The starting design is a 120-residue nanobody that sits against helices and a strand of its target, an antibiotic biosynthesis monooxygenase family protein from a Sphingomonas bacterium. All structures and binding effects described here are model predictions, not experimental findings.

Target sequence: MSVLCTATWVIRQECADDFVTTLGGMFAETRTHDGFIGIRLLKSETAENEFILLQEWETTQHHQAYVAFRGERGDLDRLAAMTAGPTPIRYWGADPLAAA

Starting binder: QVQLQESGGGLVQPGGSLRLSCAASGSILYIKSMGWYRQAPGKQREQVATIIGKDKTDYADSVKGRFTISRDNAKNTVYLQMNSLKPEDTAVYYCNALFYNLDGDRLESWGQGTQVTVSS

Predicted structure:
Amino acid sequence: MSVLCTATWVIRQECADDFVTTLGGMFAETRTHDGFIGIRLLKSETAENEFILLQEWETTQHHQAYVAFRGERGDLDRLAAMTAGPTPIRYWGADPLAAA
Amino acid sequence: QVQLQESGGGLVQPGGSLRLSCAASGSILYIKSMGWYRQAPGKQREQVATIIGKDKTDYADSVKGRFTISRDNAKNTVYLQMNSLKPEDTAVYYCNALFYNLDGDRLESWGQGTQVTVSS
């Protein structure tokens, strides 16, 4: 069973294009990490400079290992400098409506 | 929130050894660093040892060669092995962590402290 990870981003207006370019530049490498399944960045339809990053991984631990890789390179610090507010990160698993 | 739970302090004779542990729990995305600081009565708190990222370590000169910091990332736990203890090592030892939480905030947390006493 895979997990979906959501990260919601509120980005400082002056950083919005740089954020998209920076995050998008990471995706080719992200796709090479163990347990990776899929990734999408979506822009908000109702709020400027707000985005949701959707990631699917085989397990929560796979995503955590990937985050550690990014942390070691300073990428988390670079992205954090572009934010205007909290970046909630949540893990989502089983569909309670799925047929067994 | 992140809580740091320290253990392993106590009374030991000069030349003895102790191992301190500090486990981090709570809303943690990524721990940037963990480490140990100490404060003796009437003195300022000072850095003892820090582990940054996976394995980069930094030690105070007064403990180099005697103390070793290590980290168990699976348990979000840092250890301080203290060998060849001297009376001047007597202090309250505090665990410290710099981390990102699950809201993306960059935060610092401290433990409550554990007493180490080196005395004949």

Numbering is sequential along each chain and follows no antibody scheme. In the binder's CDR1, L29 rests on target V67 and I89, Y30 lies over target A68, G71 and L76, and K32 forms a salt bridge with target D77. K54 of CDR2 makes a backbone hydrogen bond to target E72.

In CDR3, Y100 covers target L76, D77 and A80 and hydrogen-bonds to D77. Binder L102 and D103 pair backbone to backbone with target I89 and T87, respectively, and D103 adds a salt bridge to target R90. Each step starts from the incumbent, the best design so far, and is compared with it.

## Step 1: position 30

Replacing Y with V at position 30 makes the binder's predicted binding far worse. The tyrosine lies across target A68, G71 and L76, whereas the variant has no reliable placement. A short, branched valine probably cannot span that helical surface.

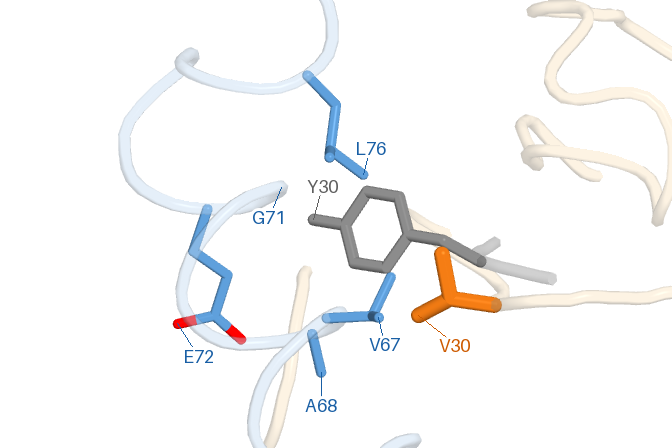
Y to V at position 30, with the old side chain gray, the new one orange and target residues, including A68, G71 and L76, blue. In every panel, a dashed line is a polar contact in that particular model; the text goes by what most predictions agree on, which may be fewer bonds.

## Step 2: position 103

Changing D to S at position 103 pushes predicted binding downward. Serine could keep the backbone bond to target T87 but cannot form the salt bridge with target R90. That may be the cost, though the variant's pose is too uncertain to tell.

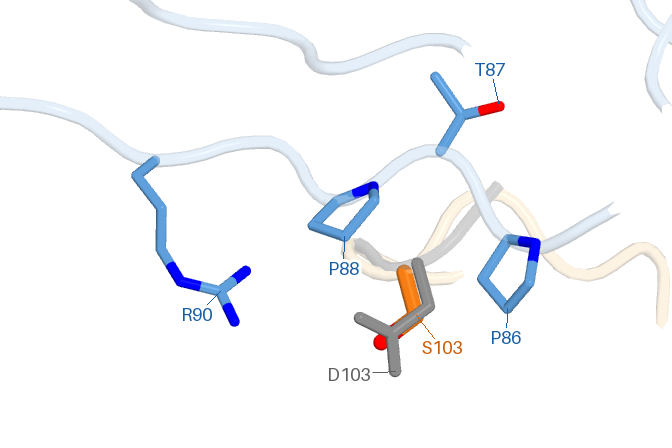
D to S at position 103, beside target T87 and R90.

## Step 3: position 102

Applied to this binder, L to W at position 102 is predicted to be highly detrimental. Leucine's backbone pairs with target I89, and no dependable pose survives the replacement. The bulky indole may not fit while the two backbones stay aligned.

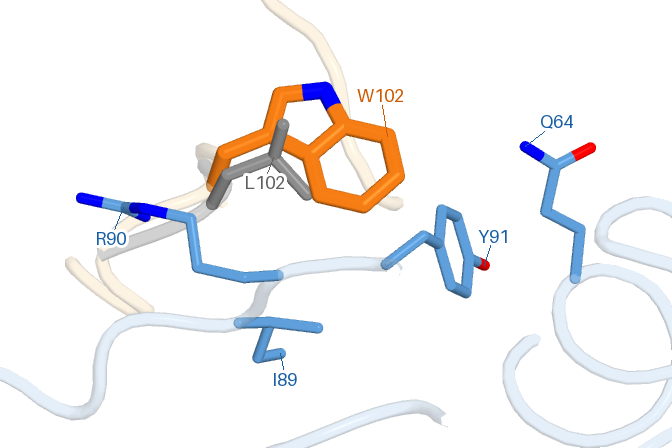
L to W at position 102, near target Q64, I89 and Y91.

## Step 4: position 30

As a result of Y to A at position 30, much predicted affinity is lost. Only a methyl remains in place of the ring that covers target A68, G71 and L76, and the binder has no clear seat. As with valine, lost packing is a likely cause.

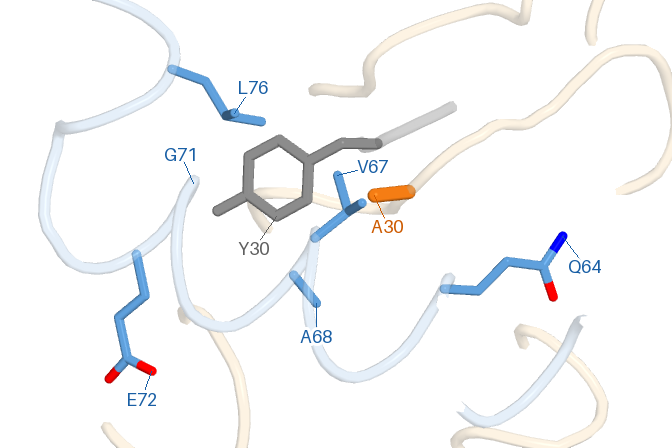
Y to A at position 30, facing target A68, G71 and L76.

## Step 5: positions 30 and 106

Upon Y to F at position 30 and R to L at position 106, the complex is expected to form far less readily. Phenylalanine keeps the ring but lacks the hydroxyl, while leucine removes a positive charge that only grazes target D77. No trustworthy pose emerges, and the two effects cannot be separated here.

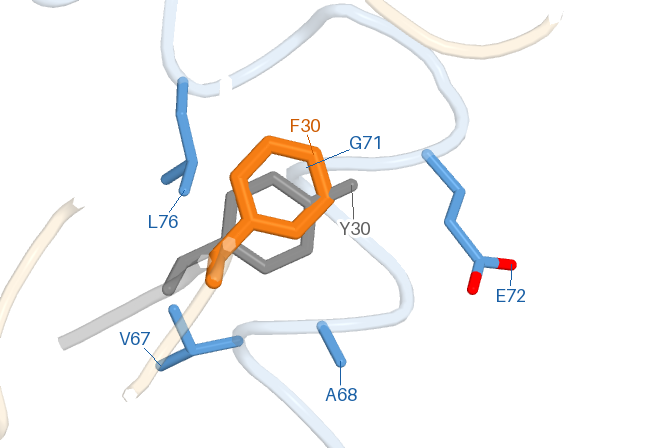
Y to F at position 30, with target A68, G71, E72 and L76.

## Step 6: position 100

Replacing Y with R at position 100 makes modelled binding far worse. Arginine might seem a natural partner for target D77, yet the variant cannot be placed with confidence. Tyrosine both bonds to that aspartate and covers target L76 and A80, a combination that charge apparently cannot replace.

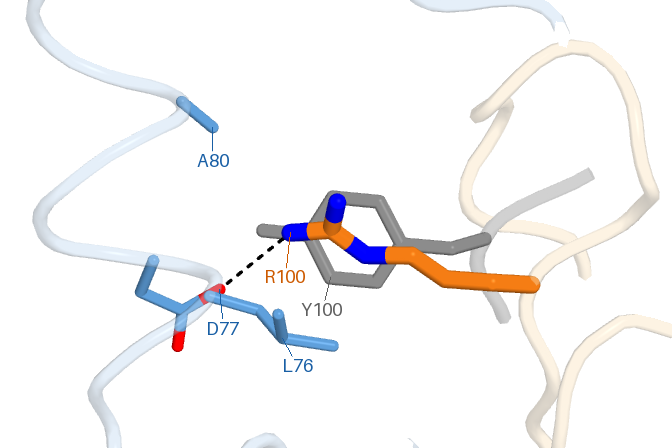
Y to R at position 100, beside target L76, D77 and A80.

## Step 7: positions 30 and 104

Together, Y to K at position 30 and G to A at position 104 push predicted binding sharply downward. A flexible, charged chain replaces the ring on a largely nonpolar patch, and a methyl appears where glycine only brushes target T87. The pose is uncertain, and the earlier results suggest that losing the tyrosine could suffice.

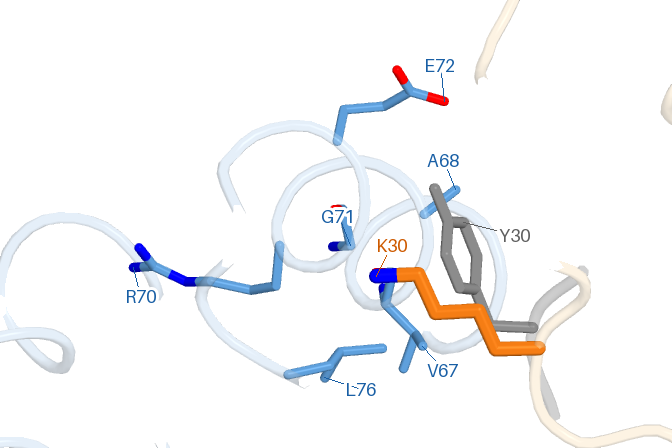
Y to K at position 30, laid onto the earlier design's pose near target A68, G71 and L76.

## Step 8: positions 30 and 103

The combination of Y to I at position 30 and D to S at position 103 is predicted to be highly detrimental. It gives up both the ring on the target's helical surface and the charge facing target R90, leaving no settled pose. Isoleucine's hydrophobicity does not appear to compensate.

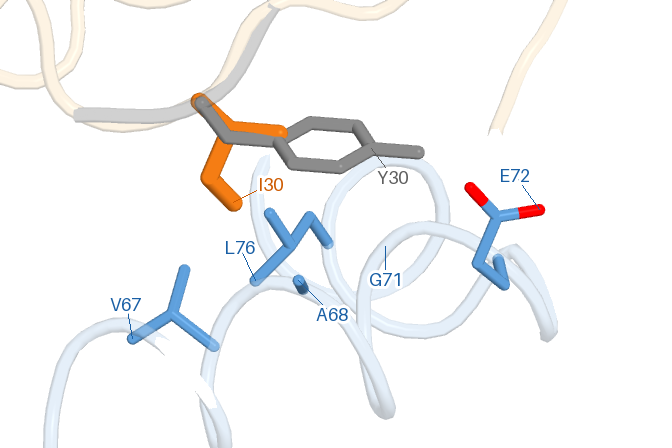
Y to I at position 30, laid onto the earlier design's pose beside target A68, G71 and L76.

## Step 9: positions 100 and 102

As a result of Y to W at position 100 and L to V at position 102, computed affinity falls steeply. Tryptophan lacks the hydroxyl suited to target D77, and valine shortens the side chain beside target I89. Without a reliable pose, either could be responsible.

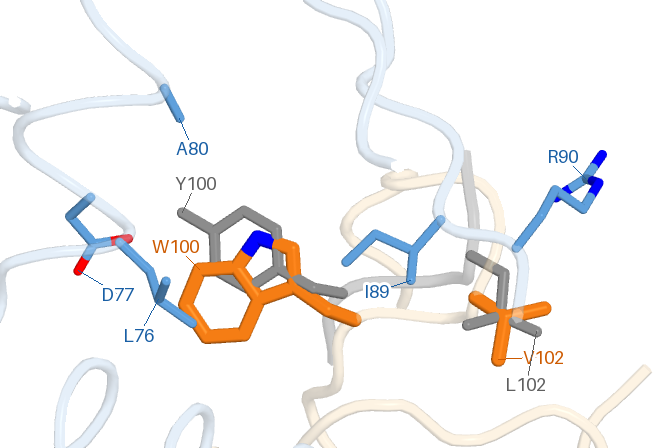
Y to W at position 100 and L to V at position 102, with target L76, D77, A80 and I89.

## Step 10: position 100

Upon Y to E at position 100, the complex is predicted to form far less readily. The ring's contacts with target L76 and A80 have no dependable successor. Glutamate would also bring a negative charge toward target D77, probably adding repulsion to lost packing.

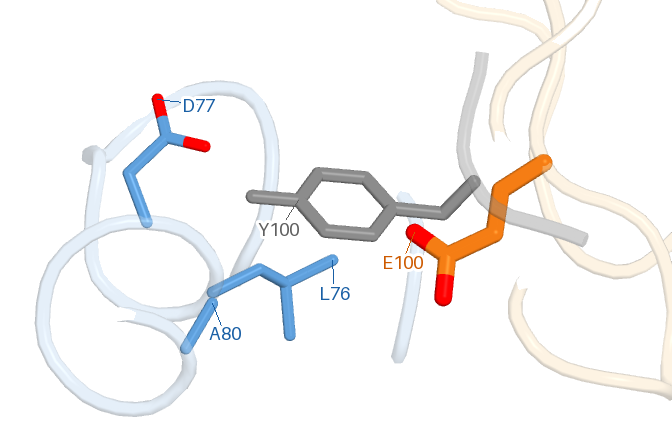
Y to E at position 100, facing target L76, D77 and A80.

## Step 11: position 29

Replacing L with S at position 29 makes predicted binding far worse. Leucine bridges target V67 and I89, linking a helix and a strand. A small polar serine seems ill suited to that nonpolar gap, and the variant's placement is unresolved.

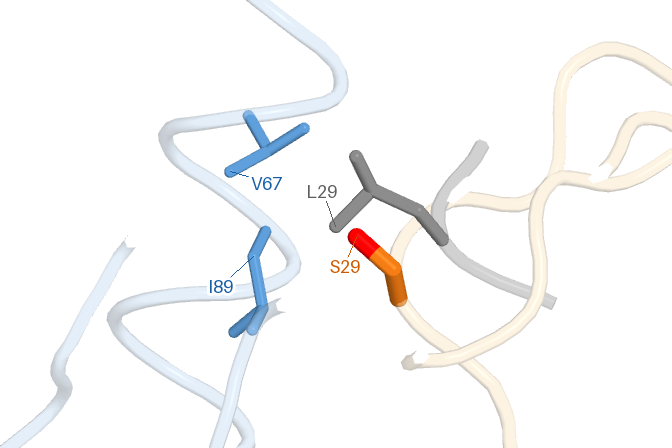
L to S at position 29, near target V67 and I89.

## Step 12: position 29

Changing L to I at position 29 pushes computed binding sharply downward. Isoleucine matches leucine in size but branches nearer the backbone, so the fit against target V67 and I89 may depend on shape. No reliable pose confirms this, and the starting design remains the incumbent.

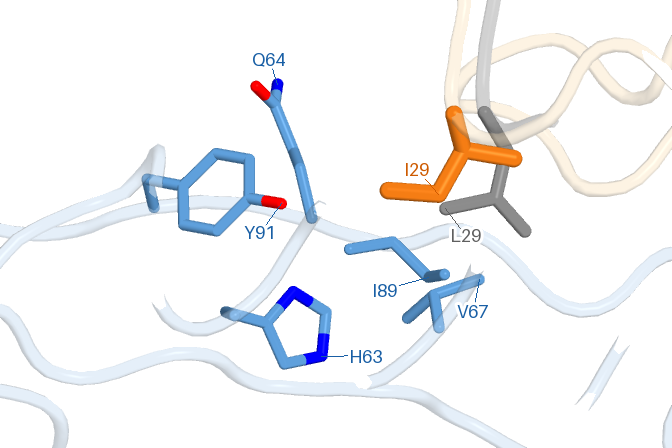
L to I at position 29, among target Q64, V67, I89 and Y91.

## Step 13: positions 102 and 103

Applied together, L to Y at position 102 and D to E at position 103 are predicted to be beneficial, and both are carried forward. Binder Y102 keeps the backbone pairing with target I89, packs against target I89 and Y91, and gains a hydrogen bond to target Q64 and a backbone bond to target R90. Binder E103 repeats the aspartate's contacts. The new interactions point to the tyrosine, but neither replacement is tested alone.

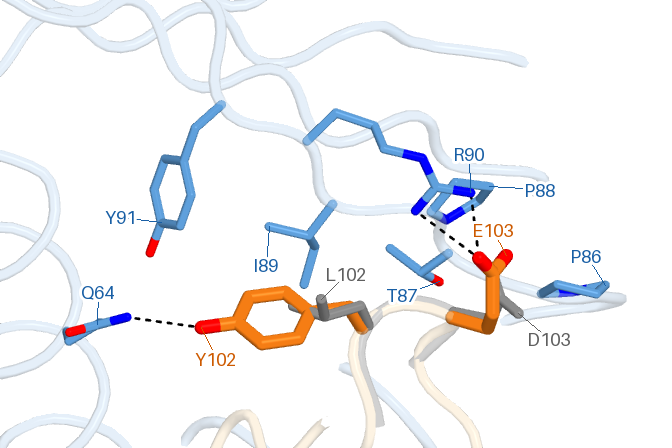
L to Y at position 102 and D to E at position 103, with target Q64, T87, I89, R90 and Y91.

## Step 14: position 30

As a result of Y to F at position 30, predicted affinity is reduced, and the incumbent stays. Phenylalanine still covers target A68, G71 and L76, and binder K32 gains packing against target D77. However, the incumbent's tyrosine hydrogen-bonds to the backbone of target E72, and that bond disappears. The hydroxyl therefore seems to matter alongside the ring.

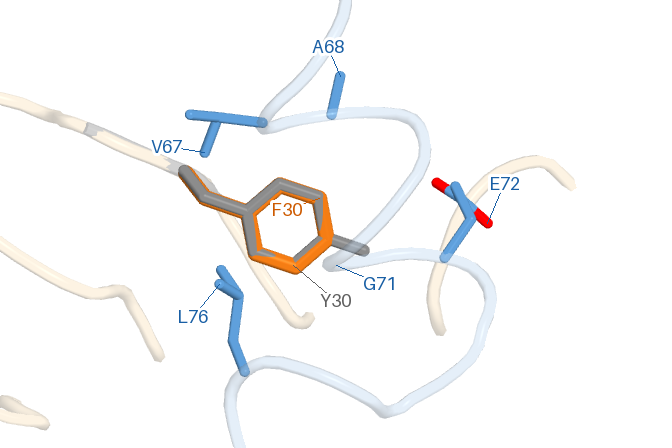
Y to F at position 30, beside target A68, G71, E72 and L76.

## Step 15: positions 30 and 100

Upon Y to L at position 30 and Y to R at position 100, the complex is expected to form far less readily. Both rings go, along with their hydrogen bonds to target E72 and D77, and no convincing pose remains. The added contacts along the strand apparently cannot make up for them.

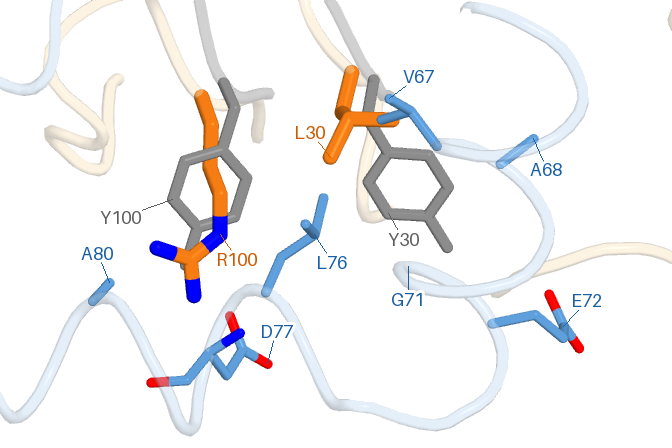
Y to L at position 30 and Y to R at position 100, laid onto the earlier design's pose near target E72, L76 and D77.

## Step 16: position 105

Replacing D with L at position 105 makes predicted binding better and gives a new incumbent. The aspartate has no steady partner, whereas leucine rests on target P86. Covering the nonpolar proline ring plausibly outweighs the accompanying loss of contact between binder L29 and target I89.

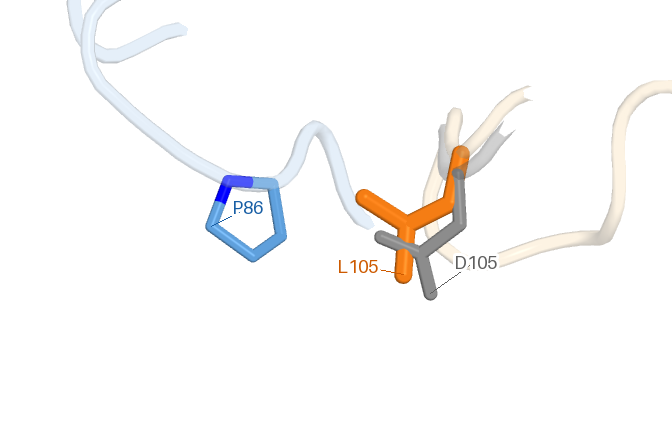
D to L at position 105, next to target P86.

## Step 17: position 104

Changing G to L at position 104 pushes predicted binding upward, and the replacement is kept. In place of glycine's backbone bond to target T87, leucine packs among target W9, L76, A80 and T87. Binder E103 gains contact with target P86 but loses target P88 and the salt bridge to target R90, and binder Y102 loses its backbone bond to that arginine. Filling a mostly hydrophobic site appears to be worth more than these losses.

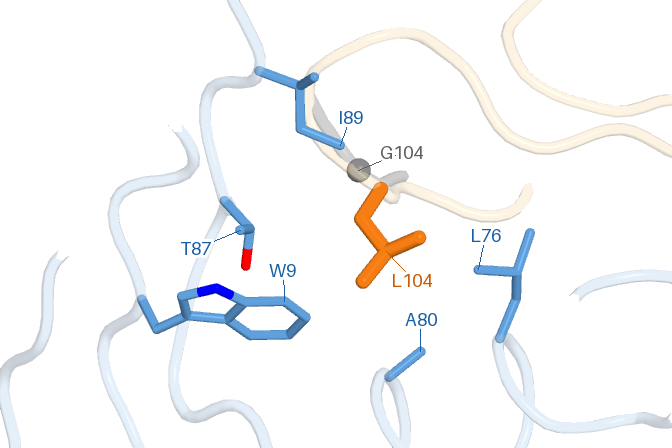
G to L at position 104, among target W9, L76, A80 and T87.

## Step 18: position 103

Applied to this binder, E to L at position 103 is predicted to be roughly neutral, so the incumbent stays. Leucine keeps the backbone bond to target T87 and the contact with target P86, and also reaches target P88. Losses elsewhere may offset that gain: binder Y30 gives up a bond to the backbone of target G71, binder L104 leaves target L76, and binder L105 leaves target P86.

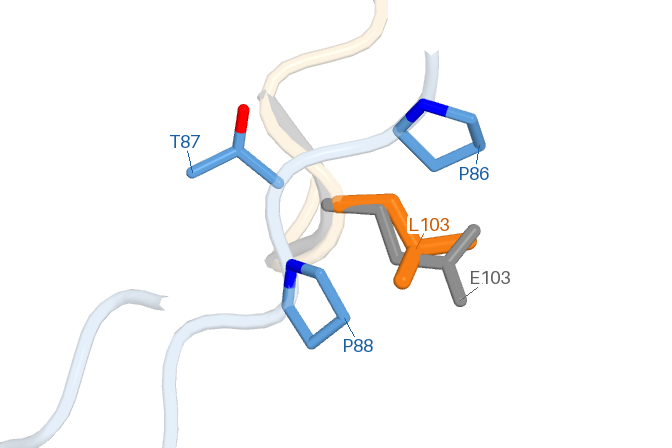
E to L at position 103, beside target P86, T87 and P88.

## The resulting design

The best design comes from step 17 and is predicted to bind far better than the start. It carries L to Y at position 102, D to E at position 103, G to L at position 104 and D to L at position 105.

Final binder: QVQLQESGGGLVQPGGSLRLSCAASGSILYIKSMGWYRQAPGKQREQVATIIGKDKTDYADSVKGRFTISRDNAKNTVYLQMNSLKPEDTAVYYCNALFYNYELLRLESWGQGTQVTVSS

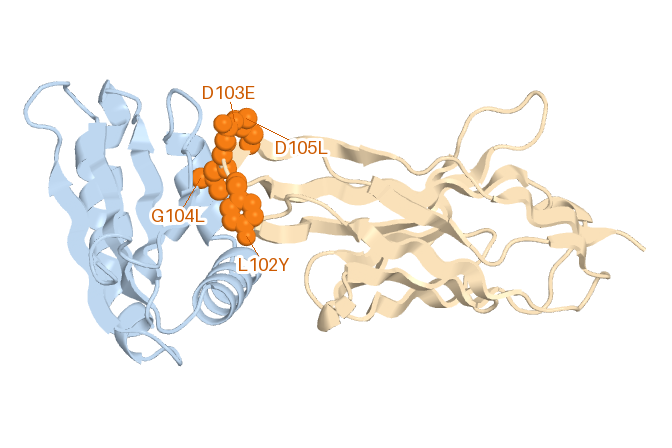
The whole final complex, with the target pale blue, the binder pale orange and the side chains that differ from the start as orange spheres.

## What the target asks of a binder

Against the target's helices, the predictions favor tyrosines at binder positions 30 and 100, each combining a flat packing surface with hydrogen bonding, and leucine at position 29. Binder K32 and K54 supply polar contacts to target D77 and E72, though their worth is untested.

Along the target's strand and neighboring loop, they favor backbone pairing through binder positions 102 and 103, with tyrosine and glutamate succeeding as a pair. Leucine is favored at position 104, reaching target W9, L76 and A80, and at position 105, covering target P86. In that setting, position 103 accepts leucine about as well as glutamate.

The predictions argue against replacing the tyrosines at 30 and 100, even with phenylalanine at 30. In the starting design they also disfavor serine or isoleucine at 29, tryptophan at 102 and serine at 103.